Scientist: The target is a secreted protein from Komagataeibacter, or possibly one domain of it: MRLRLSAIMMTTGLLLAGCDNKPGVNLGGIGGTPNPYNYMKASGQCQVGTPVAAGKNTRTATMQVRSDDGYCAIETRVSAGHPYASFGVSPAPDHGKVFIYNYNDHTYVTYTANTAYSGEDKFRVVLIPGGSQPREYMDVTATVTAPVVSGAK

The starting minibinder is: QNFYYILEKLAKKAYKKFKKVLKKLGGIKVKFRSDEYYFFYEFSNGMTLNINKKAVKSEEAMLEILDDLFDFMLEQVQ

Here is the predicted structure of the unmutated complex.
Amino acid sequence: MRLRLSAIMMTTGLLLAGCDNKPGVNLGGIGGTPNPYNYMKASGQCQVGTPVAAGKNTRTATMQVRSDDGYCAIETRVSAGHPYASFGVSPAPDHGKVFIYNYNDHTYVTYTANTAYSGEDKFRVVLIPGGSQPREYMDVTATVTAPVVSGAK
Amino acid sequence: QNFYYILEKLAKKAYKKFKKVLKKLGGIKVKFRSDEYYFFYEFSNGMTLNINKKAVKSEEAMLEILDDLFDFMLEQVQ
């Protein structure tokens, strides 16, 4: 058997850590599939408001995030209890990057602000349930705070 | 597995269709890439569209998702 790459070795370490976390906000369940994106660094500050209805198939959400090259994630799923089958970002944020992925039964909308940016950012995600269900949208406003020197070592 | 190979063939066919339509409209380009878990469509205007491979349970489901993504792309670029 050929040596699995470093990703397998990293996954082994994660399985033994006892903390199979969702990105930056909640403890994930033990025994789920390894998160293929667990190499992503969580922001030292990530506060996410509960998304609220803002029209047909549209929700708004807010987050407070540090621009320390770490992500802040919004956890969501289809009301029927499964993750979205497809998703997209349009318009993209002006001062960060969005990456969306599924883990276990949820979809995670992650935002990482540009290094040391301070201010506001905005983006919209499209979330596609599949199964002939209508598209959903989430409009996100991020309040970004630059990192402080004492925590950056 | 033959199933994920079929999904990739469909995703690449959609990529060619996206590219052809965007060329006719002008101004926006699209790139395709894939990793173990997702197909990615990345547009020069910053838009991104992704498909979770494991969330797709049939060829029919894939075709429905691709049609919806095509319609969404057209809405964003027109």

Every structure and outcome here comes from computation, not from measurement.

For the first step, is Ala55→Gln in the binder neutral as far as binding goes?

Colleague: Yes, it is predicted to be about neutral. Ala55 sits in a binder loop, against the target's Ala85. Glutamine keeps that contact and also reaches the target's Pro83 as the pose shifts. The longer side chain fits without a clear benefit, so the starting design stays.

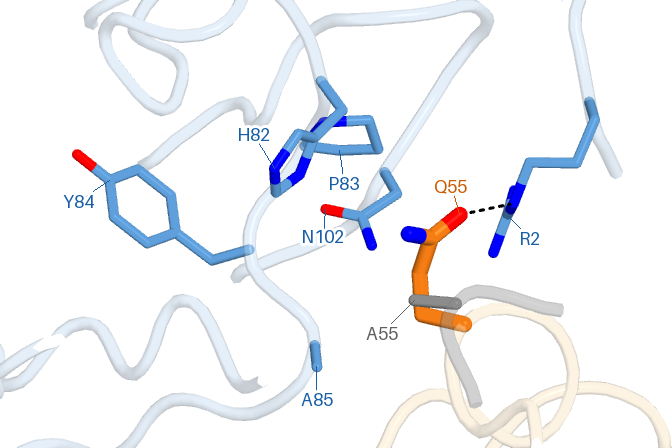
Ala55→Gln, with the old side chain in gray, the new one in orange and target residues, including Pro83 and Ala85, in blue. Dashes in these pictures mark polar contacts in a single prediction; the text goes by what most predictions agree on, which may be fewer bonds.

Scientist: I only have budget for mutations that improve binding. Does Thr48→Val + Gln76→Leu qualify?

Colleague: It doesn't; predicted binding falls sharply. Thr48, in the binder's third strand, pairs backbone to backbone with target Val89, while Gln76, in its second helix, hydrogen-bonds to target Ser90. The variant cannot be placed reliably. Leucine's side chain cannot make that bond, which may matter, but either mutation could be responsible.

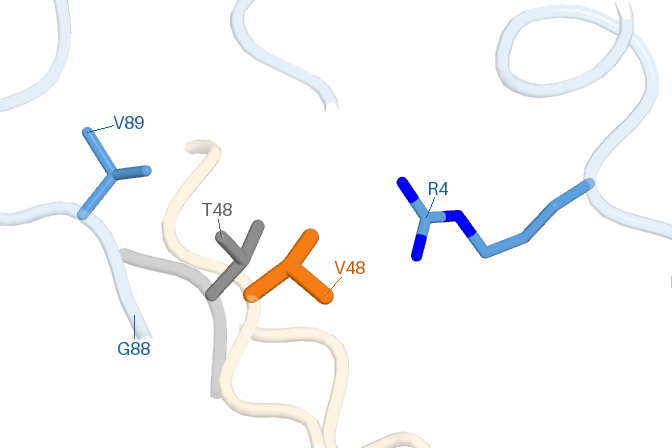
Thr48→Val beside target Gly88 and Val89.

Scientist: Briefly: Glu75→Asp and binding?

Colleague: Little predicted effect, so it isn't kept. Glu75, in the binder's second helix, forms a salt bridge with target Arg135. The shorter aspartate holds no lasting contact, and the pose moves. This particular bridge seems dispensable.

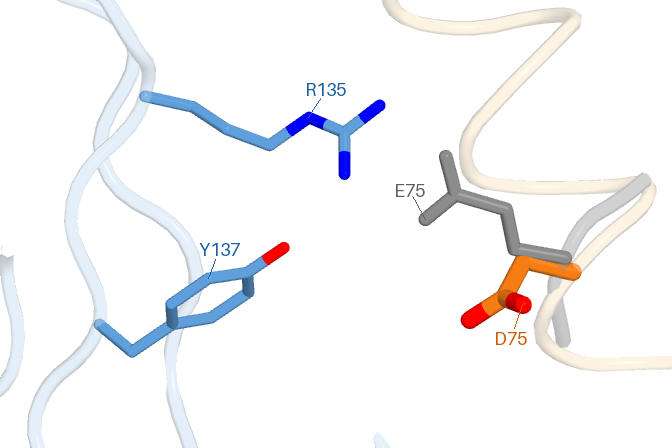
Glu75→Asp with target Arg135 and Tyr137.

Scientist: Is Gly46→Leu + Asn52→Ile a neutral change?

Colleague: No, it is predicted to be highly detrimental. Both lie in the binder's third strand, where Gly46 grazes target Val89 and Ala92, and Asn52 shares a backbone hydrogen bond with target Ala85. No dependable pose emerges afterward. Bulky hydrophobic side chains might disturb the strand pairing, though their effects can't be separated.

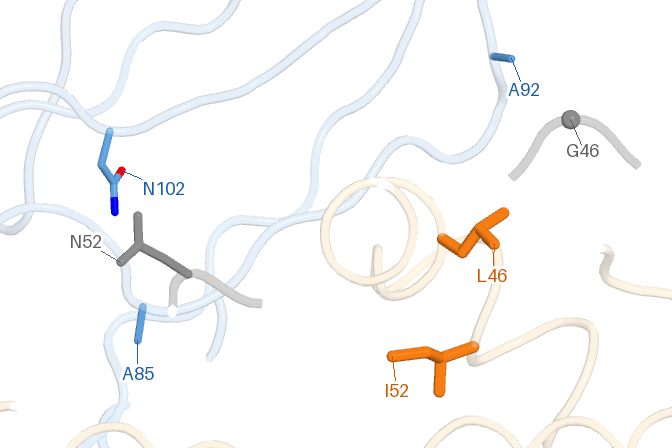
Gly46→Leu + Asn52→Ile, laid onto the earlier design's pose, with target Ala85, Ala92 and Asn102.

Scientist: Does Asp68→Leu earn a place in my budget?

Colleague: It doesn't; expected binding drops steeply. Asp68, in the binder's second helix, lies against target Arg135 and forms a salt bridge with it. Leucine instead meets target Ile128 in a shifted pose. The hydrophobic contact apparently cannot replace the charge pair, which seems to matter more than the one made by the binder's Glu75.

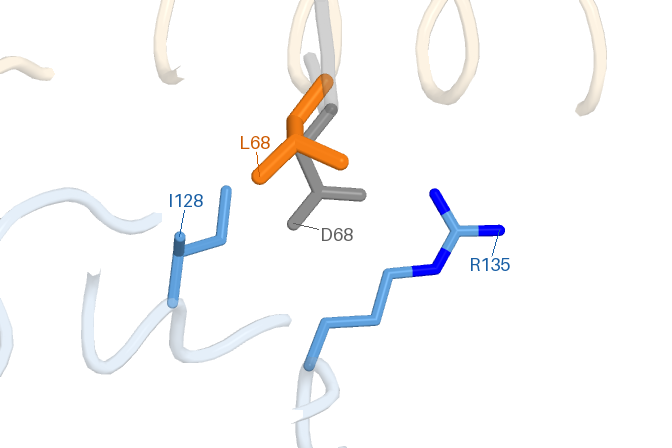
Asp68→Leu with target Ile128 and Arg135.

Scientist: In short, what does Ile65→Phe + Glu75→Ser do to binding?

Colleague: It greatly impairs it in the prediction. In the binder's second helix, Ile65 only brushes target Ala85 and Ser86, whereas phenylalanine presses on target Ala85 and Gly130. Serine gives up the salt bridge to target Arg135, although binder Asp68 gains a backbone hydrogen bond with that arginine as the pose changes. Losing the bridge was tolerated earlier, so crowding by the ring is plausible, but serine isn't tested alone.

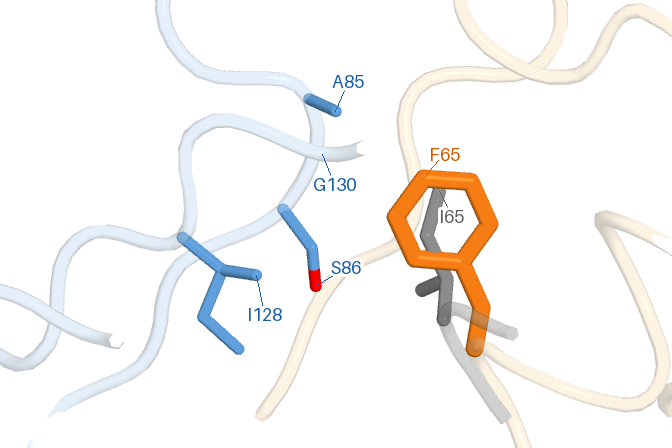
Ile65→Phe among target Ala85, Ser86, Ile128 and Gly130.

Scientist: Would Met47→Gln + Ala55→Ile leave binding unchanged?

Colleague: No, modelled binding is far weaker. Met47, in the binder's third strand, rests on target Ser90, and the loop's Ala55 on target Ala85. With both replaced, the binder's placement is uncertain. Polar glutamine may pack less well than methionine, or branched isoleucine may fit poorly where alanine and flexible glutamine both fit. The starting design is still the best design so far.

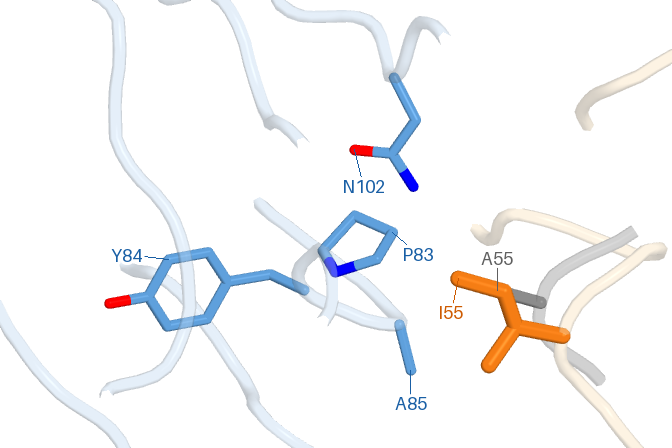
Ala55→Ile near target Pro83, Tyr84 and Ala85.

Scientist: Does Glu36→Asp + Gln76→Glu qualify for my budget?

Colleague: It qualifies; predicted binding goes up, and both mutations carry forward. Binder loop position 36 has no persistent target contact before or after. At helix position 76, glutamate touches and hydrogen-bonds to target Ser90 just as glutamine does. A carboxylate may accept that bond more strongly, but the contacts don't explain the gain or show which mutation supplies it.

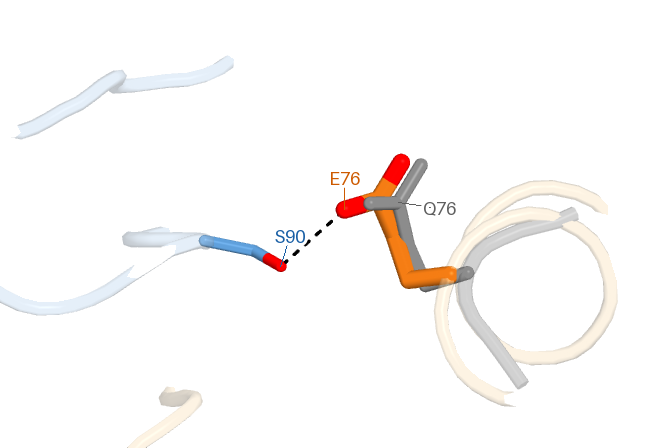
Gln76→Glu beside target Ser90.

Scientist: Briefly: Asn52→Leu + Ala55→Asn?

Colleague: The pair severely impairs predicted binding. The binder's Asn52 and Ala55 both meet target Ala85, through backbone pairing and packing respectively, and the variant has no trustworthy pose. This is another setback involving a large hydrophobic residue at 52, which suggests limited room, though each comes with a second mutation.

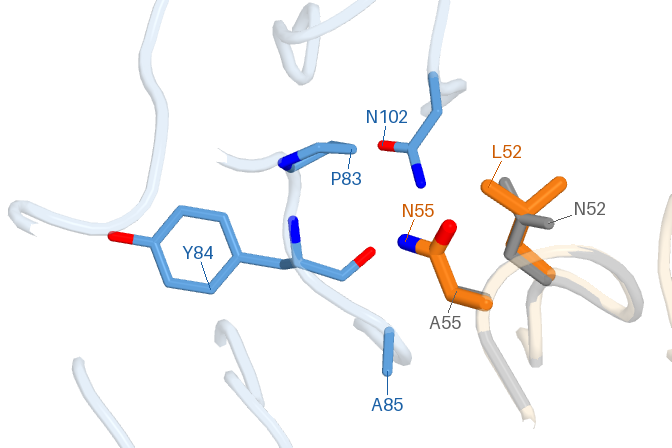
Asn52→Leu + Ala55→Asn, overlaid on the earlier design's pose, with target Pro83, Tyr84 and Ala85.

Scientist: Is Phe72→Lys neutral for binding?

Colleague: No, it is computed to be very harmful. From the binder's second helix, Phe72 nestles against target Ser90, Val126 and Arg135. With lysine, no convincing complex is predicted. It removes a broad nonpolar surface and would put a positive charge near the arginine, both probably unfavorable.

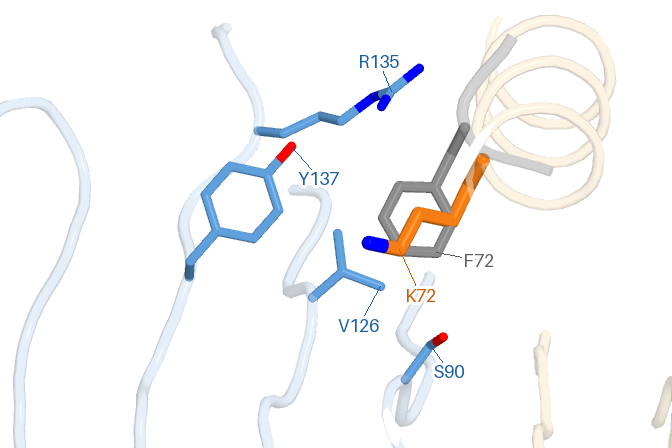
Phe72→Lys with target Ser90, Val126 and Arg135.

Scientist: If I pay only for better binding, is Leu49→Tyr worth it?

Colleague: It isn't; predicted binding goes far down. Leu49, in the binder's third strand, lightly touches target Phe87 and Gly88. Tyrosine hydrogen-bonds to target Ser86 and packs against it, Gly88 and Ile128. The pose shifts, adding contacts from binder Asp68 to target Arg135 and binder Phe72 to target Gly88. However, binder Asn50 and Glu64 lose their hydrogen bonds to target Ser86 and Ser132, and binder Leu69 leaves Ile128. The larger ring seems to make its contacts at the expense of more useful ones.

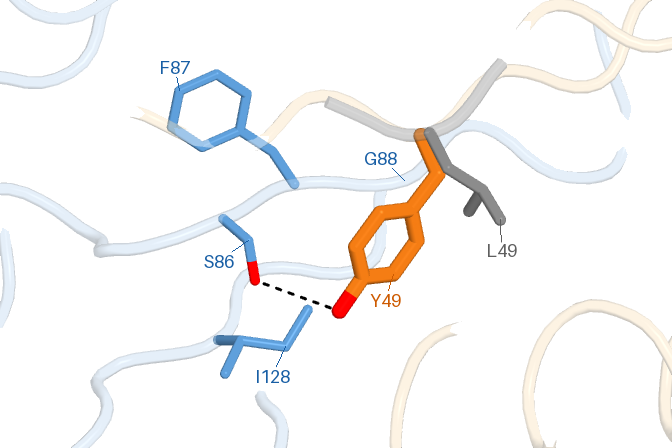
Leu49→Tyr with target Ser86, Gly88 and Ile128, the old binder laid onto the new pose.

Scientist: Asn50→Thr and binding?

Colleague: It improves predicted binding and joins the best design so far. At this position in the binder's third strand, both residues make backbone hydrogen bonds with target Ser86 and Phe87, and lie against Phe87. Elsewhere, binder Asp35 and Tyr38 lose contact with target Tyr37, and the binder's own Tyr37 leaves target Pro36. None of that explains the gain, but threonine favors strands and may steady the pairing.

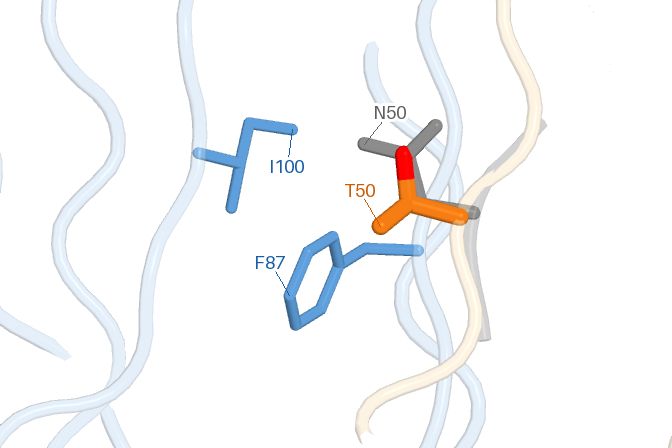
Asn50→Thr near target Phe87 and Ile100.

Scientist: Is Asp71→Glu a neutral step?

Colleague: Yes, roughly neutral by prediction, so Asp71 stays. Either acid, in the binder's second helix, only skims target Arg135. Binder Asp35, Tyr37 and Phe40 regain contact with target Tyr37, Pro36 and Phe99 respectively, without evident benefit.

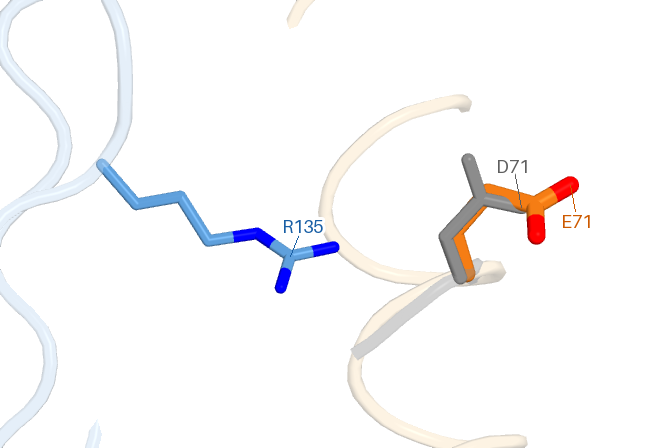
Asp71→Glu beside target Arg135.

Scientist: Does Asn52→Ala + Ala55→Gln make my budget?

Colleague: It does; expected binding rises, and both are kept. Binder Ala52 preserves the backbone bond to target Ala85 and adds packing against target Phe87. Binder Gln55 reaches target Pro83 as well as Ala85. The pose adjusts, and binder Phe40 meets target Phe99. A small residue at 52 may let the strand settle better. Ala55→Gln alone was neutral, but in an earlier design, so the two could be cooperating here.

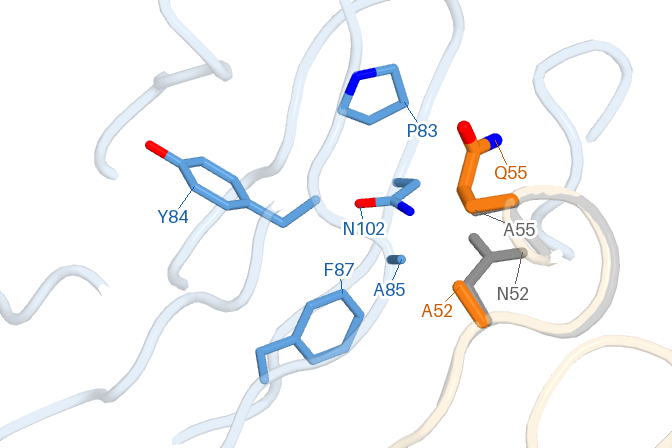
Asn52→Ala + Ala55→Gln with target Pro83, Ala85 and Phe87, the old binder overlaid on the new pose.

Scientist: Briefly: Glu42→Gln + Phe70→Ile?

Colleague: No real effect on modelled binding, and neither is retained. These positions, in the binder's second strand and second helix, make no stable target contact in either version. The pose shifts and binder Phe40 parts from target Phe99, suggesting that contact is not essential.

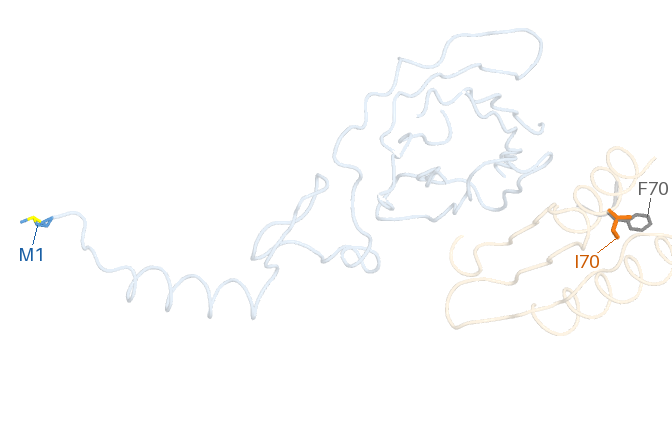
Phe70→Ile with target Met1.

Scientist: Is Gln1→Thr + Leu63→Phe neutral as far as binding goes?

Colleague: Yes, predicted binding is about the same, so the best design so far stands. Neither the binder's first residue nor position 63 in its second helix consistently touches the target, before or after, which may explain the tolerance. Again the pose moves and binder Phe40 leaves target Phe99 at little apparent cost.

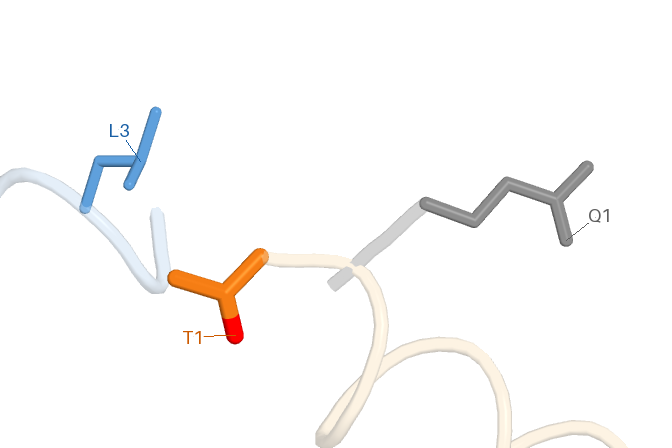
Gln1→Thr with target Leu3, the old binder laid onto the new pose.

Scientist: Which design is best overall?

Colleague: The one carrying Glu36→Asp + Asn50→Thr + Asn52→Ala + Ala55→Gln + Gln76→Glu. It is predicted to bind far better than the start, with a confidently modelled interface: QNFYYILEKLAKKAYKKFKKVLKKLGGIKVKFRSDDYYFFYEFSNGMTLTIAKKQVKSEEAMLEILDDLFDFMLEEVQ

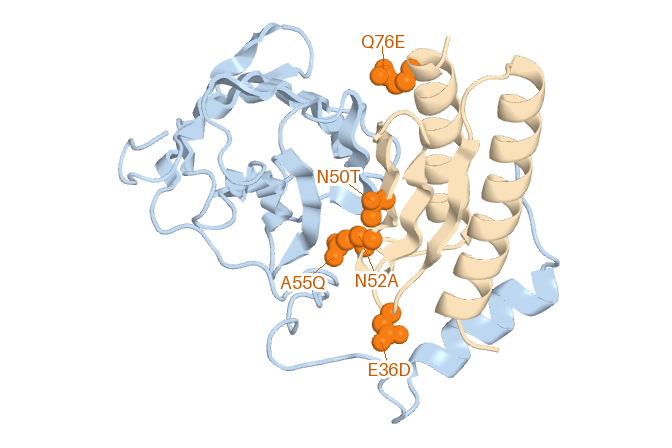
The whole final complex, with the target pale blue, the binder pale orange and side chains that differ from the start as orange spheres.

Scientist: What does this target want from a binder?

Colleague: The predictions favor a strand that pairs with the target's own, joining binder Thr48, Thr50 and Ala52 to target Val89, Phe87 and Ala85 through their backbones. They prefer strand-forming threonine at binder position 50, and small alanine at 52 together with glutamine at 55. Alongside, binder Met47 rests on target Ser90, and the aromatic binder Tyr38 covers target Phe87 and Tyr101, though neither is tested alone.

On the binder's second helix, they favor an acid at 68 for target Arg135 and a nonpolar ring at 72 against target Ser90, Val126 and Arg135. Hydrophobic binder Leu69 meets target Ile128, and binder Glu76 offers target Ser90 a hydrogen-bond acceptor.

They disfavor leucine in place of the binder's acid at 68, a positive charge at 72 and a bulky tyrosine at 49. Large hydrophobic residues at 52 and phenylalanine at 65 also look risky, although that evidence comes only from paired mutations. Extra contacts are no guarantee of better predicted binding, especially when they displace existing ones.